The target was a universal stress protein from Prosthecobacter sp.

Target sequence: MNTLQTILVPVDFSTGSRSALEQASRLAGLNGASLHVMHVVDTAAVSSQADNRNTSFERQAAIASEGARDALVRWLAQAGAPAGCQSTIVVGVPLHEILEHVKTQNPDLVVAGITGAGESKAGAGSLAHRLARQVPGKVLLVR

Starting minibinder sequence: MSAEEAIKVFIETMENVEPKLDPDYAEYLRFYKEILKKNGAKAVKRNLPALQRFLEKTGKDNPPVKEVLQQFQILVEVIRKSN

Folding the sequences together gives this model.
Amino acid sequence: MNTLQTILVPVDFSTGSRSALEQASRLAGLNGASLHVMHVVDTAAVSSQADNRNTSFERQAAIASEGARDALVRWLAQAGAPAGCQSTIVVGVPLHEILEHVKTQNPDLVVAGITGAGESKAGAGSLAHRLARQVPGKVLLVR
Amino acid sequence: MSAEEAIKVFIETMENVEPKLDPDYAEYLRFYKEILKKNGAKAVKRNLPALQRFLEKTGKDNPPVKEVLQQFQILVEVIRKSN
Repeated sequence: MNTLQTILVPVDFSTGSRSALEQASRLAGLNGASLHVMHVVDTAAVSSQADNRNTSFERQAAIASEGARDALVRWLAQAGAPAGCQSTIVVGVPLHEILEHVKTQNPDLVVAGITGAGESKAGAGSLAHRLARQVPGKVLLVR
Repeated sequence: MSAEEAIKVFIETMENVEPKLDPDYAEYLRFYKEILKKNGAKAVKRNLPALQRFLEKTGKDNPPVKEVLQQFQILVEVIRKSN
């Protein structure tokens, strides 16, 4: 069995993703693993905003990414994320971008919240189910 | 073929493929379908990068989406010639 060396945590700023980050941070500390936090700025949201503002997709994507970076910095500080953890923001489809990151970076574990923004506590979120089915490696879903 | 006709064919192709996809991907097809119905050719031009990326990535593992990607390419050519 290989030791746990790299952990990926997709976040959407929900309480579910905060729980995932907290659990992943504990696992990283216990195992000496590196932690990578990623957030995907949803292209559907960018497209809708660009249409509403009558502006280009590229311009709206830049605005949304800058806002997401500012929010992520504050959110990670409030959640107590380990100092020096790597963070990444990309524009795309959440499932596509997470799977692409897994393919290229090959993390030992993906830790995701079982519910996302706007999801009920009783059920697993649609992204969590898709990750569990489609990530080829290990996925830990956190309540 | 006019841009309007190409958009209608593209929308119909998305409608035929939508029930064959994972719900997450089907939701994106529905989203783009509604934008195209509302805004026509201007919406295609504005949303080309996002839609192309979605269709190309999804089509790798979802054969039915390749038909949507083919119709997308036709639509892009029709719109380009309409300028």

All structures and binding outcomes described here were computed, not measured.

The first step, Y28M+L51Y, was predicted to be harmful. It removed an aromatic ring from binder helix 2 and added one to helix 3. Neither the starting design nor the variant could be placed reliably on the target, so contacts could not explain the difference. The starting design remained the parent, the design on which the next substitutions were made.

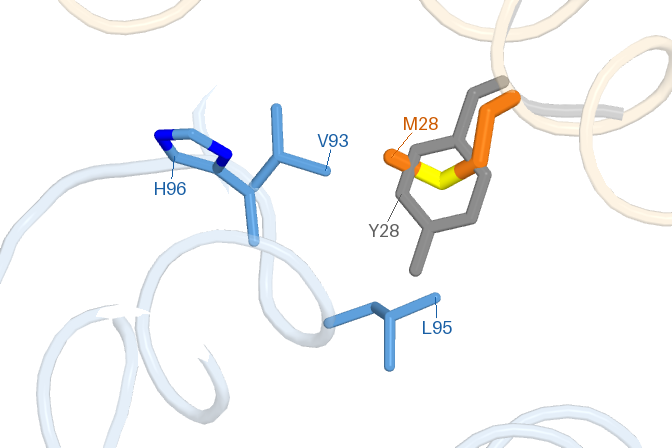
Y28M near target V93, L95 and H96, with the old binder laid onto the new pose (old side chain gray, new side chain orange, target residues blue). These views use one predicted model apiece and draw its polar contacts as dashes; the text goes by what most predictions agree on, which may be fewer bonds.

P49K was disfavored by the calculation. A flexible, positively charged side chain replaced a proline in binder helix 3, but the binding mode stayed uncertain and the substitution was dropped.

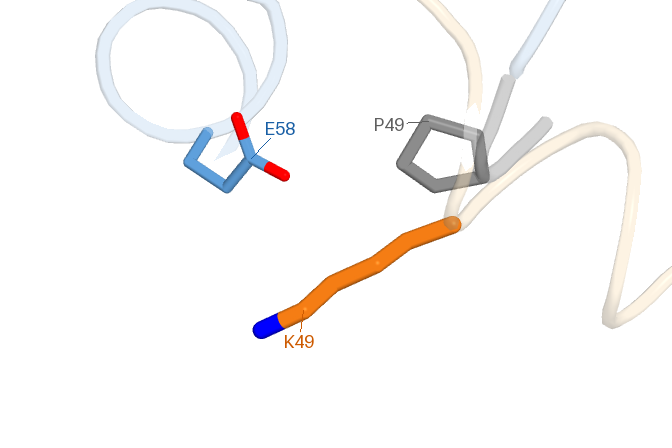
P49K, shown with target E58.

E27K+N39S gave a far better predicted binder and became the parent. The design now adopted a well-defined pose, in which S39 on binder helix 2 formed a hydrogen bond with target D51. A serine hydroxyl is a compact donor well suited to a carboxylate. Binder K27 made no consistent contact, although its charge reversal may have suited this acidic part of the target. The contributions of the two substitutions could not be separated.

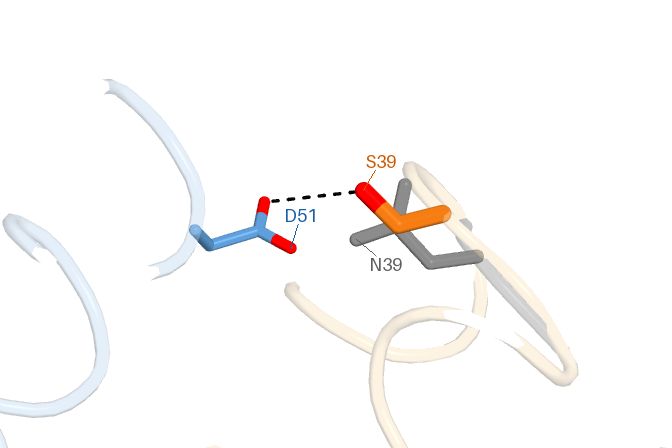
N39S, shown with target D51.

F31Y+K38I was predicted to be very damaging. In the parent, binder F31 lay against target A44, S47 and S48, small helical residues that leave room for a flat ring, while binder K38 hydrogen-bonded to target N52. The variant lost its defined pose. Isoleucine cannot supply that hydrogen bond, and the added hydroxyl may have been hard to accommodate, so either change could have been responsible.

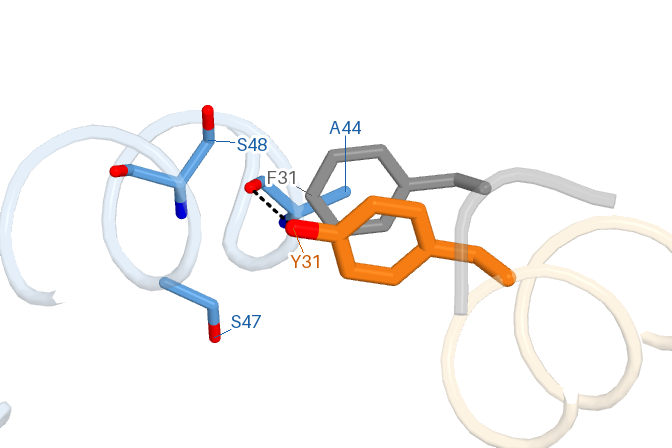
F31Y beside target A44, S47 and S48.

R46E was strongly disfavored by the calculation. From binder helix 3, R46 had formed a salt bridge with target D51 and hydrogen bonds with target N54 and the backbone of A50 and T55. With glutamate, no reliable complex emerged. The substitution removed the side chain's hydrogen-bond donors and probably set a repelling charge beside D51.

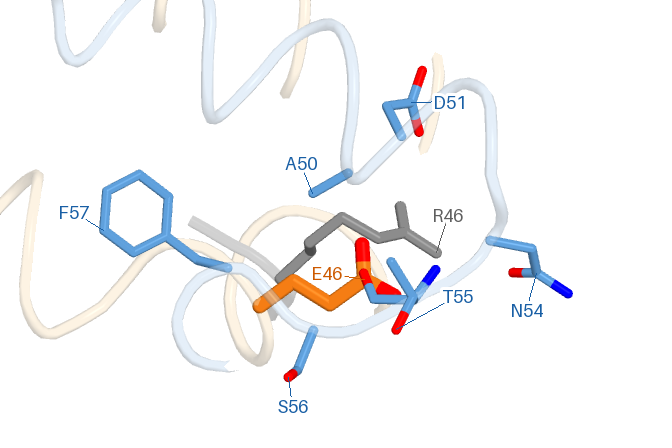
R46E among target A50, D51, N54, T55, S56 and F57.

D24E+Y28E yielded a much poorer predicted binder. Binder D24 had hydrogen-bonded to target S126 and touched R130. Binder Y28 had hydrogen-bonded to target D42 while resting against D42, T43, A44 and V93. The variant had no settled position. Replacing that ring with a carboxylate next to D42 was a plausible cause, though lengthening residue 24 may also have mattered.

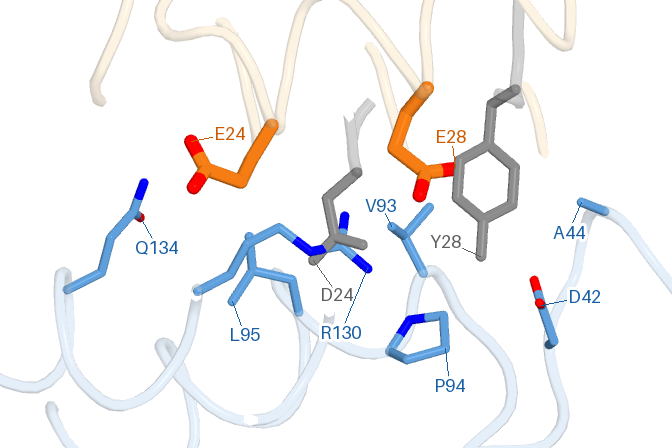
D24E+Y28E, with target residues including D42, A44, V93 and R130.

D24A+Y32K was predicted to be very harmful. Alanine removed the group through which binder residue 24 had bonded to target S126, and lysine replaced binder Y32, a hydrogen-bond partner of target S47. The pose became uncertain. Lysine can donate hydrogen bonds, but it lacks the rigid ring that holds a tyrosine hydroxyl in place, which may have added to the loss.

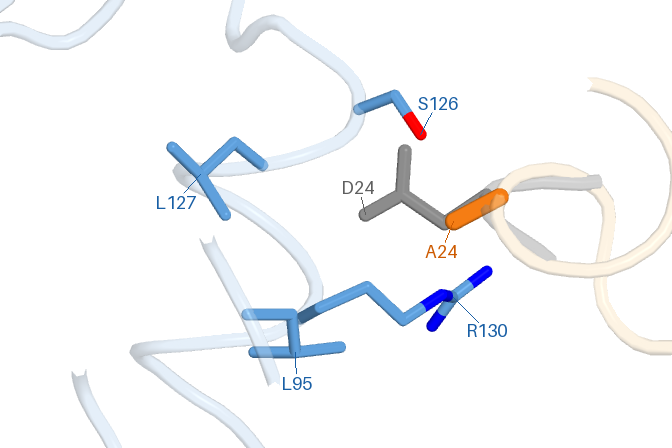
D24A near target L95, S126, L127 and R130, with the variant laid onto the earlier design's pose.

With R46N, the modelled interface improved, and this variant became the parent. The arginine's salt bridge to target D51 was lost, but N46 kept a hydrogen bond to target N54, lay against T55 and made a backbone-to-backbone hydrogen bond with F57. Elsewhere, binder Y32 settled against target S47, and binder K42 against target N54. Position 46 therefore did not appear to need a positive charge. A short, neutral amide may have let helix 3 sit closer to the target loop, without the repulsion expected from glutamate.

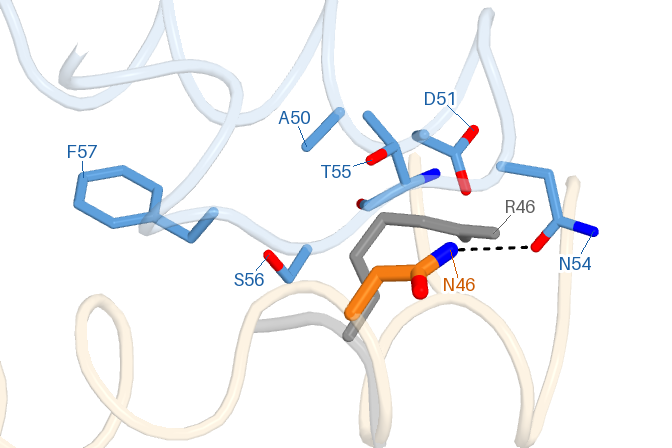
R46N among target A50, D51, N54, T55, S56 and F57.

The calculation strongly disfavored Y28M+P49K. Methionine could neither reproduce the hydrogen bond from binder Y28 to target D42 nor offer a flat ring to target T43, A44 and V93, and the variant could not be placed with confidence. Binder P49 had no persistent contact in this parent, but it may have shaped helix 3. Because P49K alone had been disfavored in the starting design, the loss could not be assigned solely to Y28M.

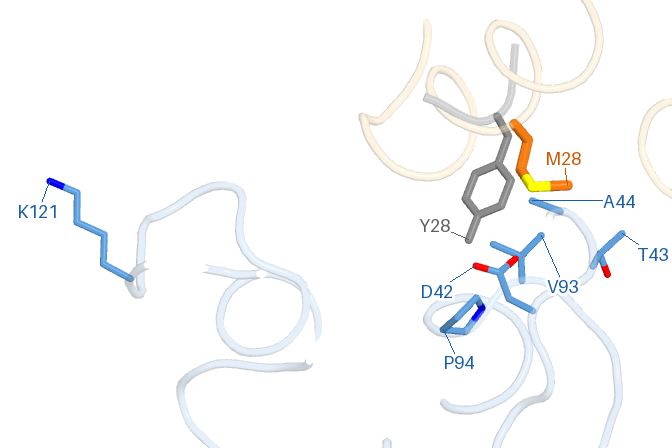
Y28M, with target residues including D42, T43, A44 and V93.

L51Y+D61E was predicted to be advantageous and was carried forward. Neither position in binder helix 3 made a lasting contact with the target, before or after substitution. New contacts appeared elsewhere: binder Y32 hydrogen-bonded to target T43, and binder N47 came to rest against target F57. An indirect adjustment of the helices was possible, but the contacts did not show how it arose or which substitution mattered.

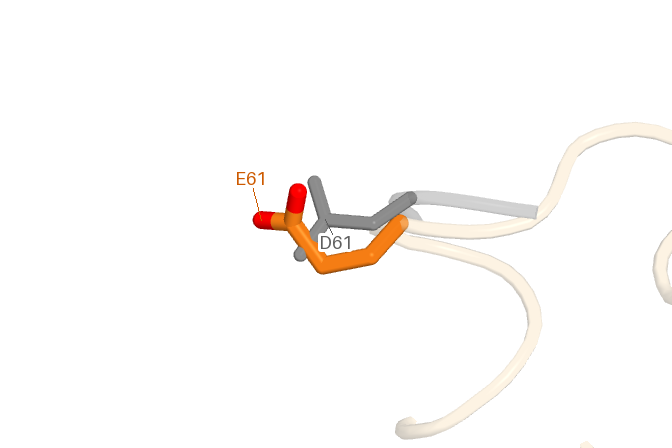
D61E, with no target residue close enough to be drawn.

A43E+F54H was a far poorer predicted binder than the new parent. Binder A43 had only grazed target D51, whereas binder F54 had leaned on target V93 and H96. No dependable pose remained. Glutamate may have been repelled by D51, and the smaller, more polar histidine was probably a worse partner for the hydrophobic V93.

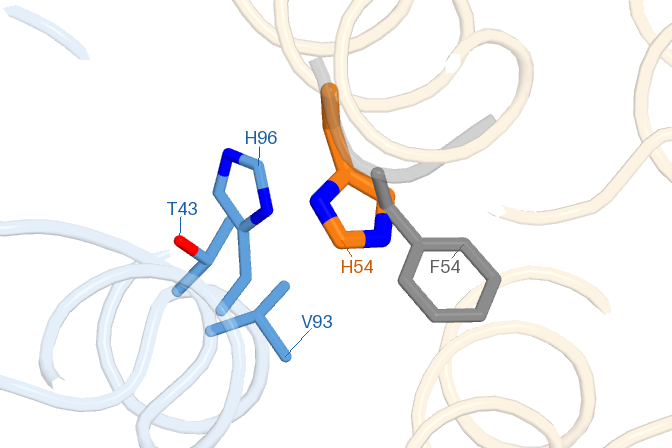
F54H beside target T43, V93 and H96.

With R53P, the modelled interface deteriorated sharply. Binder R53 had made only a glancing contact with target F57, and proline made no stable one. More tellingly, Y32 on the neighboring binder helix lost its hydrogen bonds to target T43 and S47 and its close fit against S47. Proline lacks the backbone NH that a regular helix requires, so it probably distorted helix 3 and shifted the wider binding face.

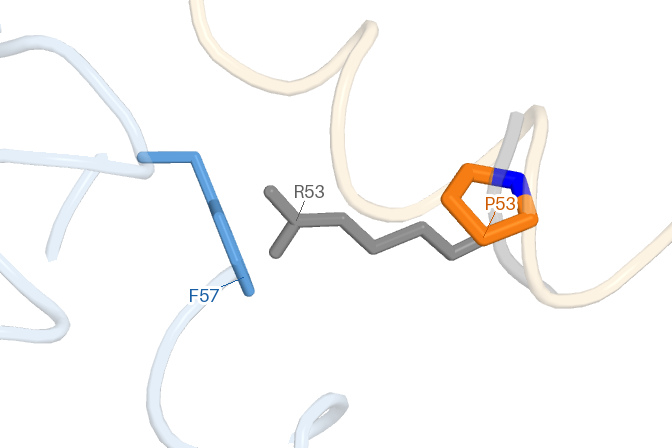
R53P, shown with target F57.

Y32D+K42A was predicted to be highly damaging. Binder Y32 had bridged target T43 and S47, and binder K42 had lain against target N54. Both side chains were shortened, and the binding mode became unclear. Aspartate probably could not reach the tyrosine's partners, and both substitutions made the binder more negative opposite an already acidic surface.

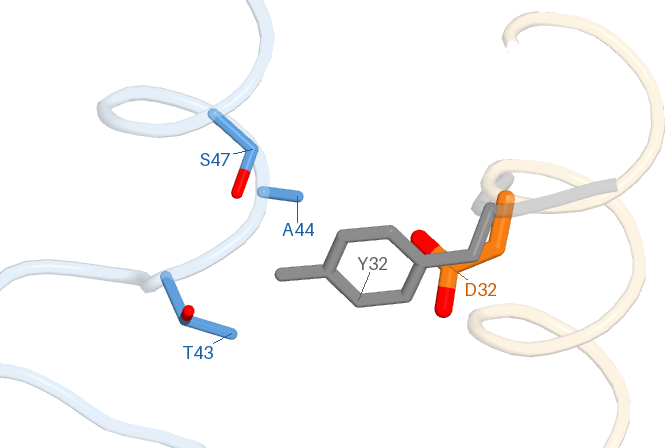
Y32D near target T43, A44 and S47, with the variant laid onto the earlier design's pose.

F31R+A50W was strongly disfavored by the calculation. Binder R31 retained contact with target A44 but not S47 or S48. Binder W50 reached target T43 as well as F57, which the alanine had already touched. Other contacts appeared, including a hydrogen bond from binder Y25 to target H96 and a salt bridge from binder K27 to target D42. However, binder Y28 lost contact with target T43, and binder Y32 lost its hydrogen bonds to T43 and S47. The bulky tryptophan may have displaced these tyrosines, or removal of the F31 ring may have unseated helix 2. The added contacts did not compensate.

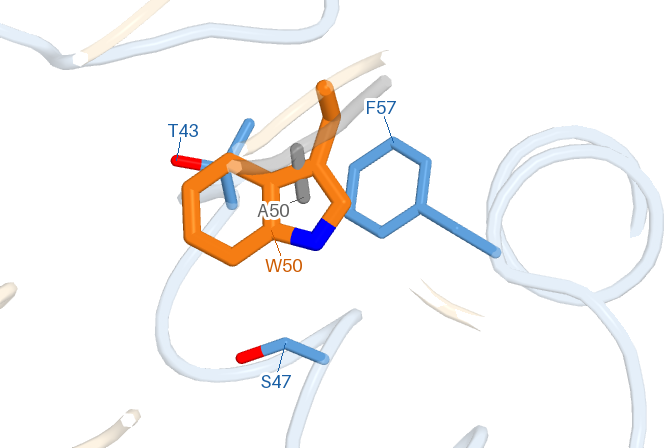
A50W beside target T43, S47 and F57.

Y32G was predicted to be very harmful. Removing the side chain eliminated the group that had bonded to target T43 and S47, and left the binder without a reliable orientation. This single substitution supported the importance of Y32, although glycine may also have destabilized helix 2.

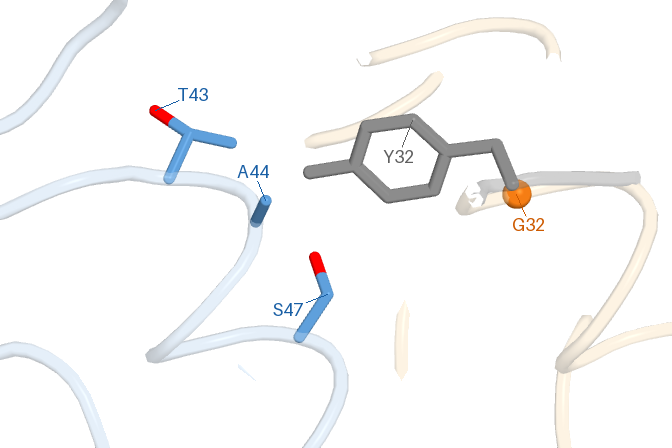
Y32G beside target T43, A44 and S47.

K38R+N47P produced a much poorer predicted binder. In the parent, binder K38 formed a salt bridge with target D51 and a hydrogen bond with N52. Binder N47 hydrogen-bonded to the side chain and backbone of target S47 and touched F57. The variant had no well-defined complex. Arginine preserved the charge, whereas proline removed the amide and could have strained helix 3, making N47P the likelier cause, though it was not tested alone.

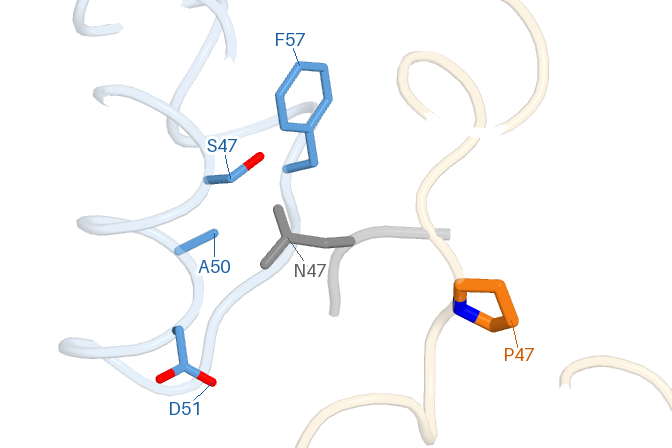
N47P near target S47, A50, D51 and F57, with the variant laid onto the earlier design's pose.

With F31L+T58Q, the modelled interface deteriorated greatly, and the parent was retained. Binder Q58 preserved the threonine's hydrogen bond to target H96 and also lay against that residue, while binder Y25 gained contact with target V93. However, binder L31 reached only target A44, giving up S47 and S48, and binder Y32 lost its hold on target T43 and S47. The resemblance to the variant containing F31R suggested that position 31 needed a broad ring rather than hydrophobicity alone, although neither variant isolated that position.

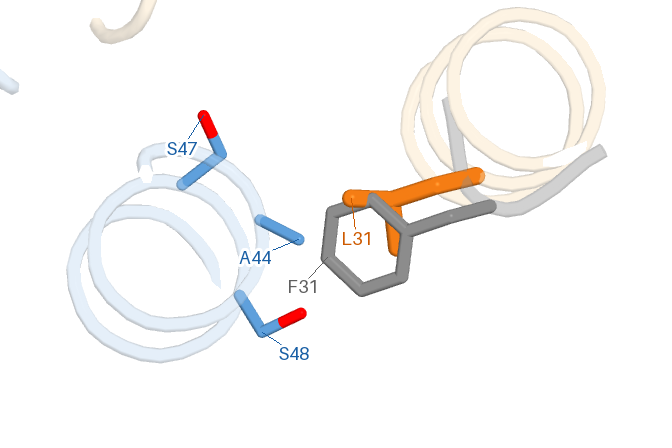
F31L beside target A44, S47 and S48.

The best design overall carried E27K+N39S+R46N+L51Y+D61E. It was a far better predicted binder than the starting design and had a confidently modelled interface.

Final sequence: MSAEEAIKVFIETMENVEPKLDPDYAKYLRFYKEILKKSGAKAVKNNLPAYQRFLEKTGKENPPVKEVLQQFQILVEVIRKSN

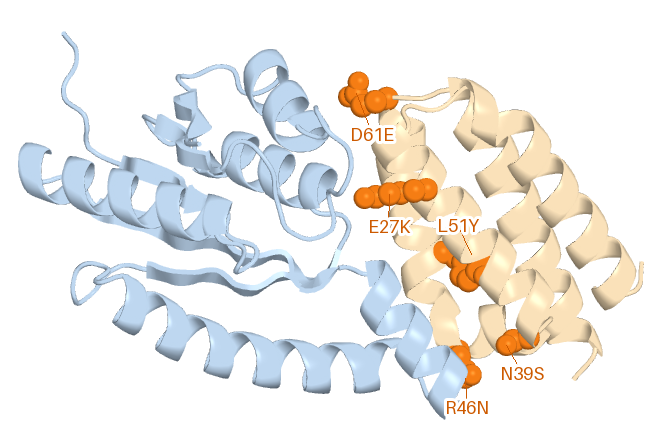
The whole final complex, with the target pale blue, the binder pale orange and the side chains that differ from the start as orange spheres.

For this target, the predictions favored an aromatic cluster on binder helix 2. Y28 bonded to target D42 and covered T43, A44 and V93, F31 lay across target A44, S47 and S48, and Y32 bonded to target T43 and S47. Beside this cluster, they favored hydrogen-bonding side chains: binder K38 and S39 toward target D51, and neutral asparagines at binder positions 46 and 47 toward target N54 and S47, respectively. Binder P49 and the small A50 met target F57, while binder Y25, F54 and T58 gathered around target H96. Complementary charges completed the modelled interface, pairing binder K57 with target E97 and E100 and binder D22 with target R130, although neither position was varied.

The predictions disfavored an acidic residue at binder position 46, proline at 53 and removal of the side chain at 32. Paired substitutions also argued, less directly, against acidic residues at binder positions 28, 32 and 43, proline at 47, bulk at 50, and replacement of F31 or F54. Extra contacts elsewhere were not favored when they came with the loss of the hydrogen bonds from binder Y32 to target T43 and S47.